The target was the antibiotic biosynthesis monooxygenase of Burkholderia.

Target sequence: MIFEIAQIEIQENREQEFERAVAEAKPLIERAPGCHGLRLYRGIEQPSRYRLMVQWESVALHDAFRQTADFQRWRELAGPFFVGPPSVEHVSEVRIAGA

Starting nanobody, numbered sequentially along the chain: QLQLVESGGGLVQPGGSLRLSCAASGFSFSLYDMAWVRQPHGKGLEYIATIDDGGGNAWYSDSVKGRFTISRDNAKNTLYLQMNSLKPEDTAMYYCARLPGYGSPTKFDYKGQGTQVTVSS

In silico complex, binder last:
Amino acid sequence: MIFEIAQIEIQENREQEFERAVAEAKPLIERAPGCHGLRLYRGIEQPSRYRLMVQWESVALHDAFRQTADFQRWRELAGPFFVGPPSVEHVSEVRIAGA
Amino acid sequence: QLQLVESGGGLVQPGGSLRLSCAASGFSFSLYDMAWVRQPHGKGLEYIATIDDGGGNAWYSDSVKGRFTISRDNAKNTLYLQMNSLKPEDTAMYYCARLPGYGSPTKFDYKGQGTQVTVSS
């Protein structure tokens, strides 16, 4: 199980419109094989800067989603708000527990 | 074998136009955001334009905004740059660059060999 972290900068003063677009797109992402949910975080210091966090079973399943019509619909809904391409990376949890 | 092959450069007078092409092979072109970067002689690389994987969204540096247009044809695996109102300052080697599917969006993981654009003063 891994997480996608997408860093998204949007046009200033369009936060509510972008958040509605992500809400409309949420089912498209969540129904993808291997997706276990998503969360959207708005920046406090820079409210036009967001993090989209998506849990995937694997990078390969995220890659497969990117080849679908649902992904293109996501780009149609959210893409017009972007001021540049999102920074997308994958992470795995490291347990930071004492012995 | 991953290849990016640029063409369409040349010598042009100020105010003129050129159209650059980049033929891509060896990877799934439609899965990648793409960019044009340029390098003036003796200087570092300069970001010019970026286009998303579907071609629906594009972004430009302030130095070329309004004059240059990036586009792509995913059926032909080709990236384009239409350059209008060229200035001597646009003289540079122009590179087609693949942005990583993941990682930093301003850092390319592969670029071609380039095509020279020279705008005579």

All structures and binding effects described here were predicted by computation, and none was measured in a laboratory.

With N57I and P105Y swapped into the starting nanobody, the first parent, it ended up a far weaker predicted binder. In the parent, Asn57 lay against the target's Gly79, and Pro105 against its Pro85 and Ser87. The mutant could not be placed reliably on the target. Either new side chain may have fitted poorly, but their effects could not be separated.

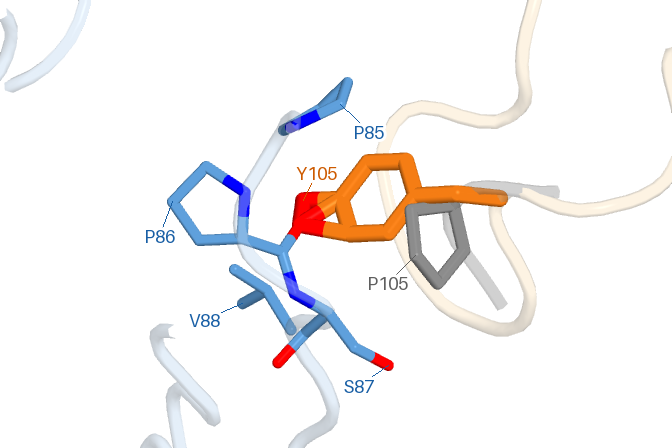
The P105Y site, with the old side chain in gray, the new one in orange and target residues Pro85, Pro86, Ser87 and Val88 in blue. The close-ups each come from a single predicted structure, whose polar contacts are dashed; some don't hold up in repeat predictions, and the text doesn't count them.

Mutant N57G, assessed against the target, showed a loss in predicted affinity. Glycine removed the side chain that had rested on the target's helical Gly79, and no dependable binding mode emerged. Asparagine may have contributed through that small contact or by restraining the binder's backbone.

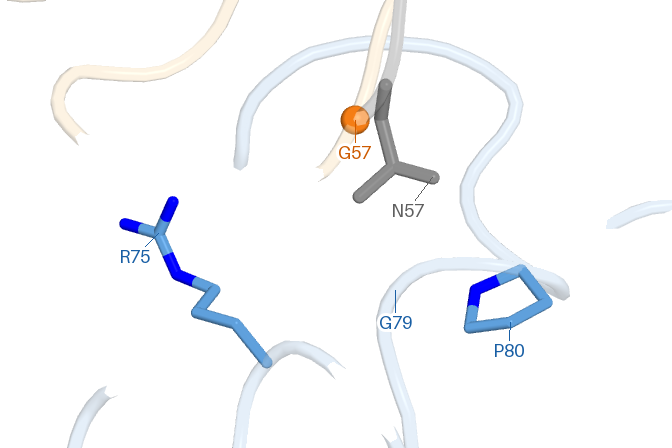
N57G beside target residues Arg75, Gly79 and Pro80.

Y102F was judged by computation to be a far worse binder. The parent's Tyr102 nestled among the target's His62, Asp63, Arg66, Val88 and His90, and formed a hydrogen bond to Asp63. Phenylalanine lacked only the hydroxyl, yet gave no convincing complex. This suggested that the hydrogen bond was important in seating the ring.

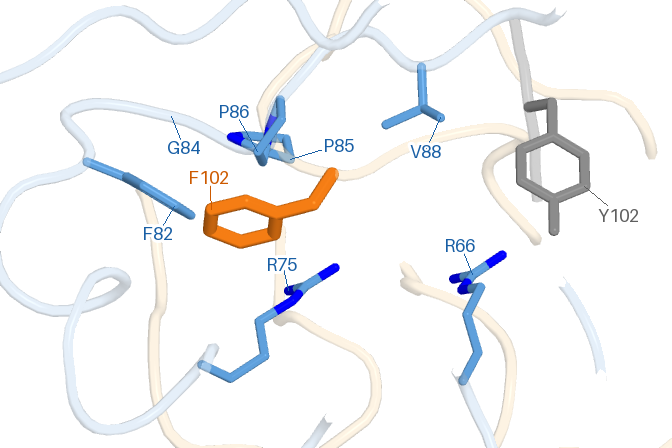
Y102F laid onto the parent's pose, with target residues including Arg66, Pro86 and Val88.

Introducing N57L and W59I together left a much weaker binder in the prediction. While Asn57 had touched the target's Gly79, Trp59 had covered its loop of Phe82, Val83, Gly84 and Pro85 and hydrogen-bonded to the Phe82 backbone. The mutant's position was uncertain. Isoleucine offered neither a flat ring nor a side-chain donor, a plausible cause, although Leu57 could have shared the blame.

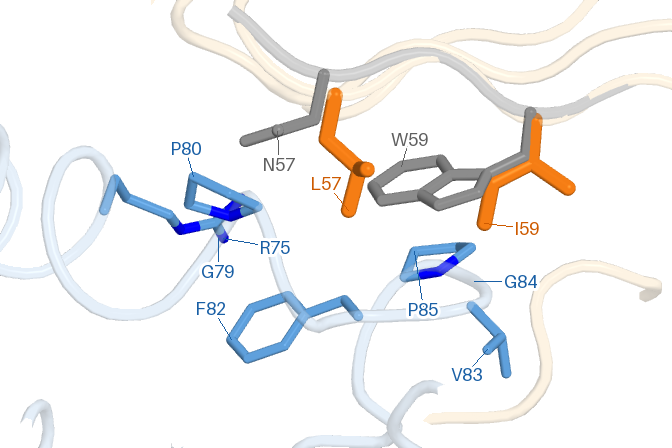
W59I and N57L overlaid on the parent's pose, near the target's Gly79, Pro80 and Phe82 through Pro85.

For mutant W59T, the computed result was a large loss in affinity. Replacing the binder's tryptophan alone sufficed to leave the complex poorly defined. Threonine could form hydrogen bonds, but it was presumably too short to reach the target's Phe82 backbone or to cover the loop as the indole ring had.

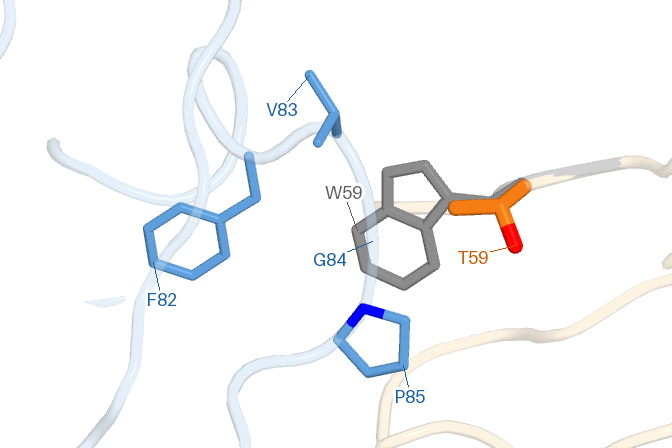
W59T with the target loop of Phe82, Val83, Gly84 and Pro85.

L31G was predicted to be an essentially neutral change, and the parent was retained. The binder's Leu31 had leaned on the target's Gln67, whereas glycine made no persistent contact. A leucine against a flexible polar side chain apparently added little.

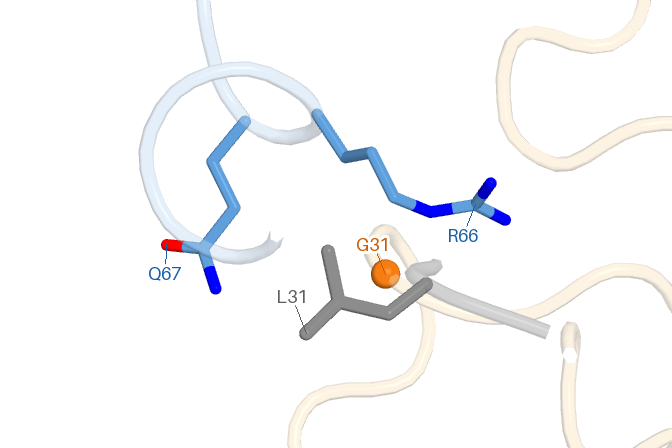
L31G near target residues Arg66 and Gln67.

With G103A in place, the nanobody was expected to bind much like the parent, and the mutation was not kept. The backbone of Gly103 had hydrogen-bonded to the target's Ser87 and to the backbone of its Val88. Alanine preserved the Val88 bond, but the Ser87 bond disappeared, as did a salt bridge between the binder's Asp53 and the target's Arg75. The contacts did not explain why these losses cost so little.

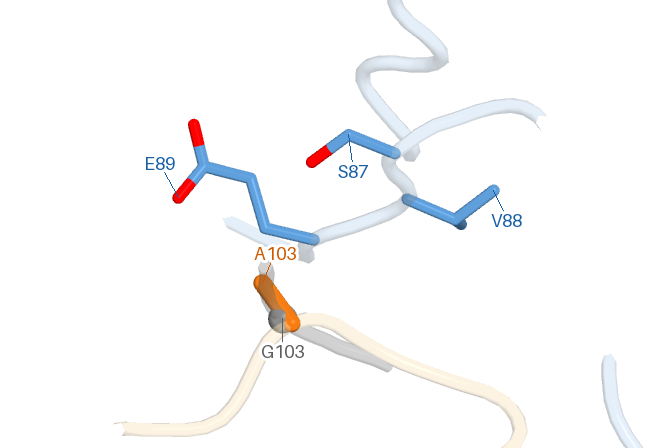
G103A alongside target residues Ser87, Val88 and Glu89.

Mutant G54D, modelled against the target, lost affinity. The parent's Gly54 only grazed the target's Gln72, and the mutant had no well-defined bound position. An acid might have seemed a good match for the target's nearby Arg75, but the binder's Asp52 and Asp53 already paired with that residue. Further negative charge may have brought mainly repulsion and a cost in shedding water.

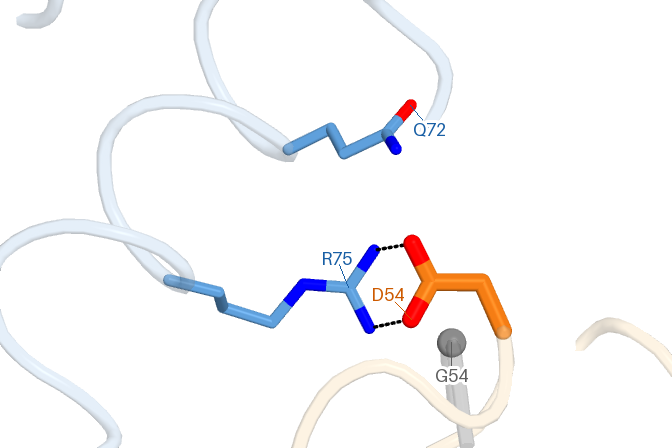
G54D with target residues Gln72 and Arg75.

The pair D53E and G56L was predicted to make a better binder. Glu53, a methylene longer than aspartate, retained the salt bridge to the target's Arg75 and also reached its Phe71. Leu56 lay against the target's Gln72 and Glu76, where glycine had made no lasting contact. Fuller coverage of this helix probably accounted for the gain, though neither mutation could be credited alone. The double mutant became the parent.

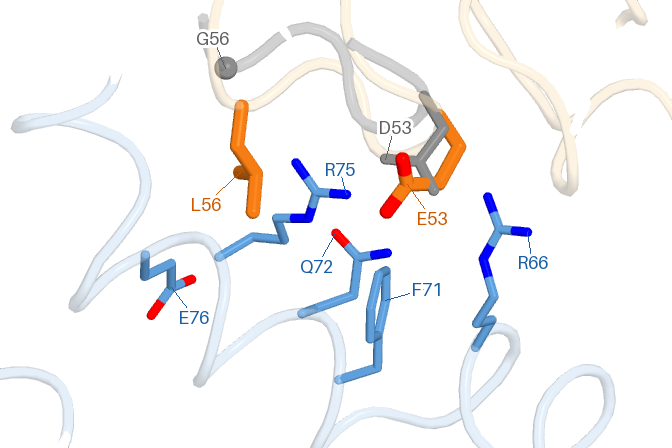
D53E and G56L among target residues Arg66, Phe71, Gln72, Arg75 and Glu76.

Swapping G54F into this parent produced a stronger predicted binder. Where glycine had scarcely met the target's Gln72, the phenyl ring settled against its Phe71, Gln72 and Arg75. Neighbouring binder residues gave up target contacts: Glu53 left Phe71, Leu56 left Gln72, and Asn57 lost a hydrogen bond to the Arg75 backbone. The ring, well suited to an aromatic partner and to the aliphatic stems of long polar side chains, seemingly more than repaid these losses. G54F was carried forward.

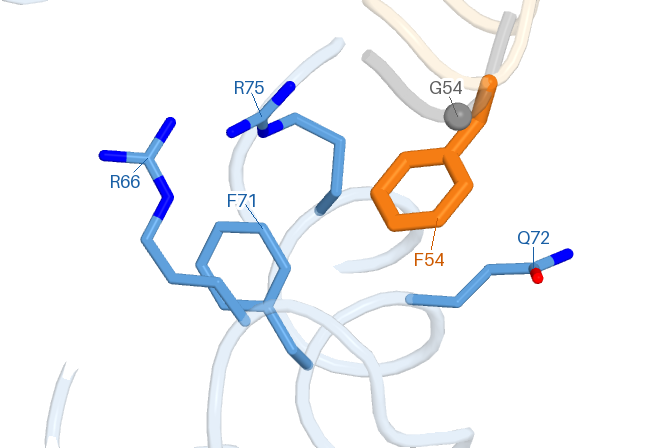
G54F with target residues Arg66, Phe71, Gln72 and Arg75.

The mutant combining L56Y and W59N showed a steep fall in computed affinity. In the parent, Leu56 now rested on the target's Arg75 and Glu76, and Trp59 still covered its loop from Phe82 to Pro85. The mutant gave no trustworthy complex. Given the result for W59T, shrinking the tryptophan was a likely cause, and the effect of Tyr56 remained unknown.

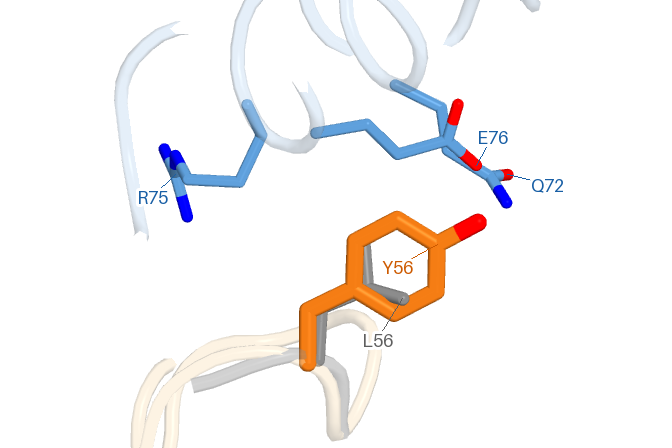
L56Y superimposed on the parent's pose, beside target residues Gln72, Arg75 and Glu76.

G103S was predicted to make a worse binder. Serine kept the main-chain hydrogen bond to the target's Val88, but the binder's Pro105 parted from the target's Pro85 and Ser87, and Leu56 from its Arg75. Since alanine had been tolerated in an earlier parent, the hydroxyl or the changed background may have shifted the fit.

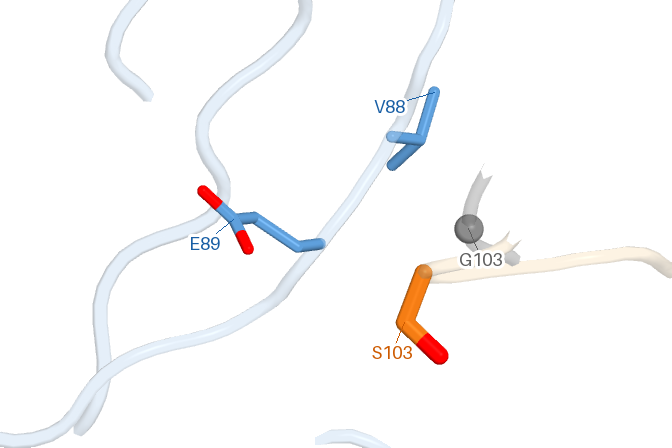
G103S beside target residues Val88 and Glu89.

With W59I alone swapped in, the nanobody ended up a far weaker predicted binder. Without the indole that had spanned the target loop and bonded to its Phe82 backbone, it found no clear placement. Hydrophobic character thus appeared insufficient at position 59, even with the added packing on the target helix.

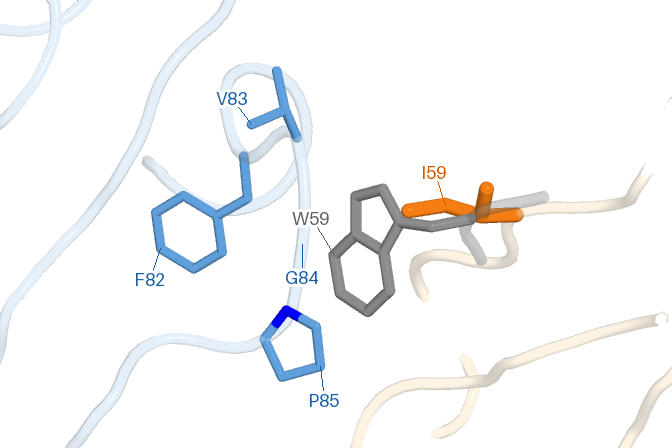
W59I with target residues Phe82 through Pro85.

The mutant carrying F54D and N57Y suffered a large loss in computed affinity. It exchanged the ring lying on the target's Phe71, Gln72 and Arg75 for an acid, and put a bulky residue where asparagine had met its Gly79. No reliable complex resulted. Aspartate at 54 had already been unfavorable, but crowding by Tyr57 may also have contributed.

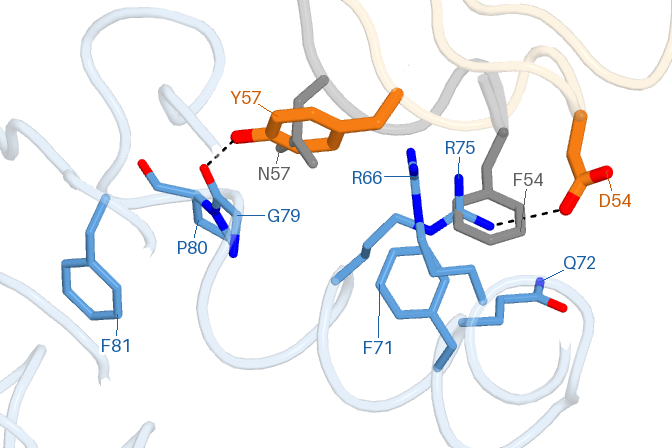
N57Y and F54D with target residues including Phe71, Gln72, Arg75 and Gly79.

P105S was modelled as a roughly neutral change and was not adopted. Proline had touched the target's Pro85 and Ser87, while serine held no stable contact. That packing therefore seemed dispensable, so its loss was unlikely by itself to explain the result for G103S.

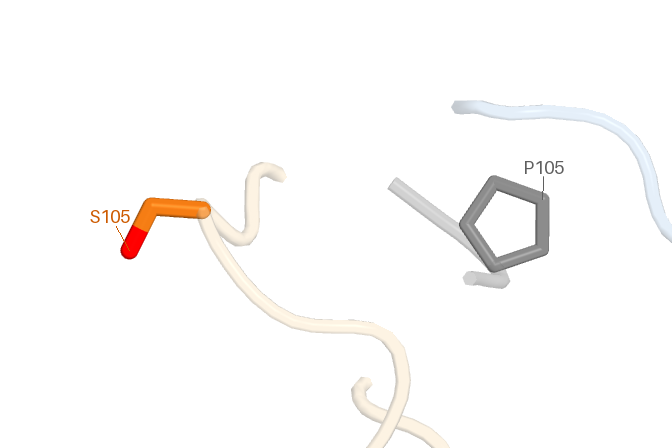
P105S with the parent laid onto the mutant's pose and no target residue near enough to be drawn.

Introducing L56N and Y102L gave a much weaker predicted binder. Asparagine replaced the leucine on the target's Arg75 and Glu76, and Leu102 could supply neither tyrosine's ring nor its hydrogen bond to the target's Asp63. The bound arrangement was unresolved. The earlier Y102F result pointed toward position 102, without clearing Asn56.

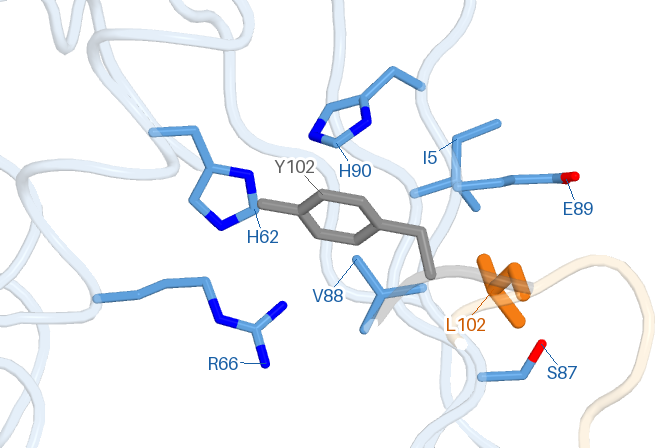
Y102L laid onto the parent's pose, among target residues including His62, Arg66, Val88 and His90.

Mutant D33Y, set against the target, lost predicted affinity. Asp33 had only brushed the target's Arg75 and Pro85, whereas tyrosine pressed against both and Pro86, and hydrogen-bonded to Arg75. The binder's Leu31 also gained a backbone hydrogen bond to the target's Arg66. However, the binder's Gly101 lost its own backbone bond to Arg66, and its Asp52 lost the salt bridge to Arg75. The displaced interactions were apparently worth more than the new ones.

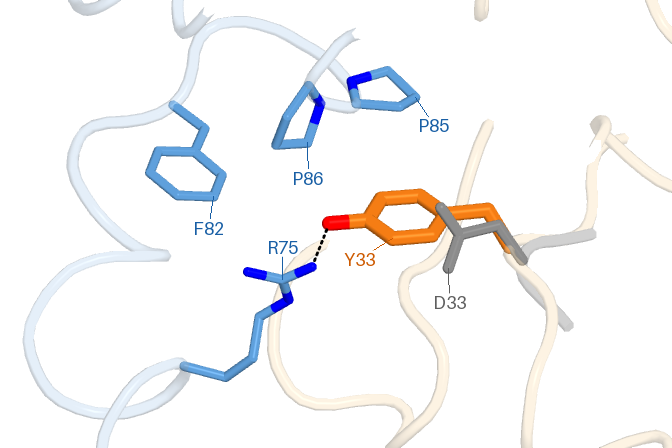
D33Y with target residues Arg75, Phe82, Pro85 and Pro86.

G101I was predicted to make a better binder and was kept. Glycine's backbone hydrogen bond to the target's Arg66 gave way to isoleucine packing against the same residue, while the binder's Leu56 lost touch with the target's Arg75. Covering the aliphatic stem of Arg66 may have outweighed those losses.

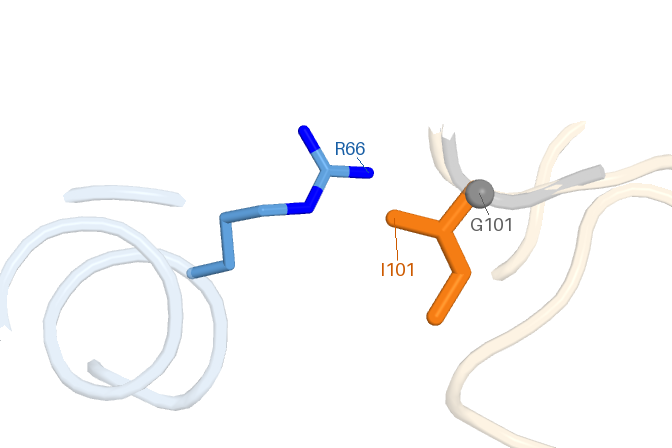
G101I beside the target's Arg66.

The best design overall carried D53E, G54F, G56L and G101I. It was predicted to bind far better than the starting nanobody, with a confidently modelled interface.

Final sequence: QLQLVESGGGLVQPGGSLRLSCAASGFSFSLYDMAWVRQPHGKGLEYIATIDEFGLNAWYSDSVKGRFTISRDNAKNTLYLQMNSLKPEDTAMYYCARLPIYGSPTKFDYKGQGTQVTVSS

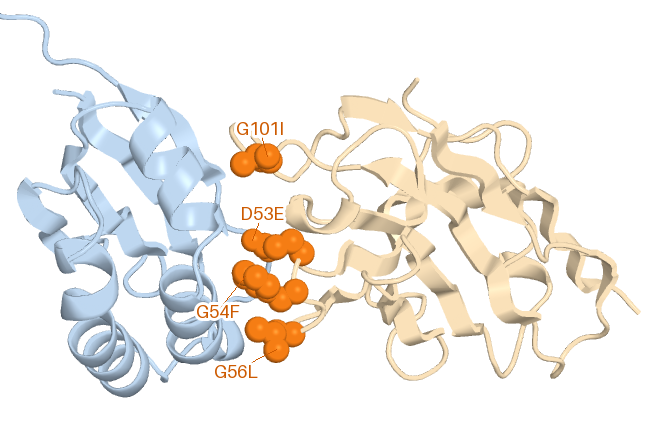
The whole final complex, with the target in pale blue, the binder in pale orange and the side chains that differ from the start as orange spheres.

The predictions favored a binder anchored by aromatic residues that also formed hydrogen bonds: Trp59 on the target loop from Phe82 to Pro85, and Tyr102 reaching the target's Asp63. They favored keeping acids at binder positions 52 and 53 against the target's Arg75, with Glu53 also bridging to its Arg66 in the final design. Around these charges they favored nonpolar packing from the binder's Phe54 and Ile101, and possibly Leu56, whose benefit was never isolated. Asparagine remained the best choice tried at 57, and glycine at 103 suited backbone pairing with the target's Val88, while the side-chain contacts at 31 and 105 seemed to matter little. The predictions disfavored replacing either anchor, or introducing aspartate at 54, glycine at 57, serine at 103 or tyrosine at 33.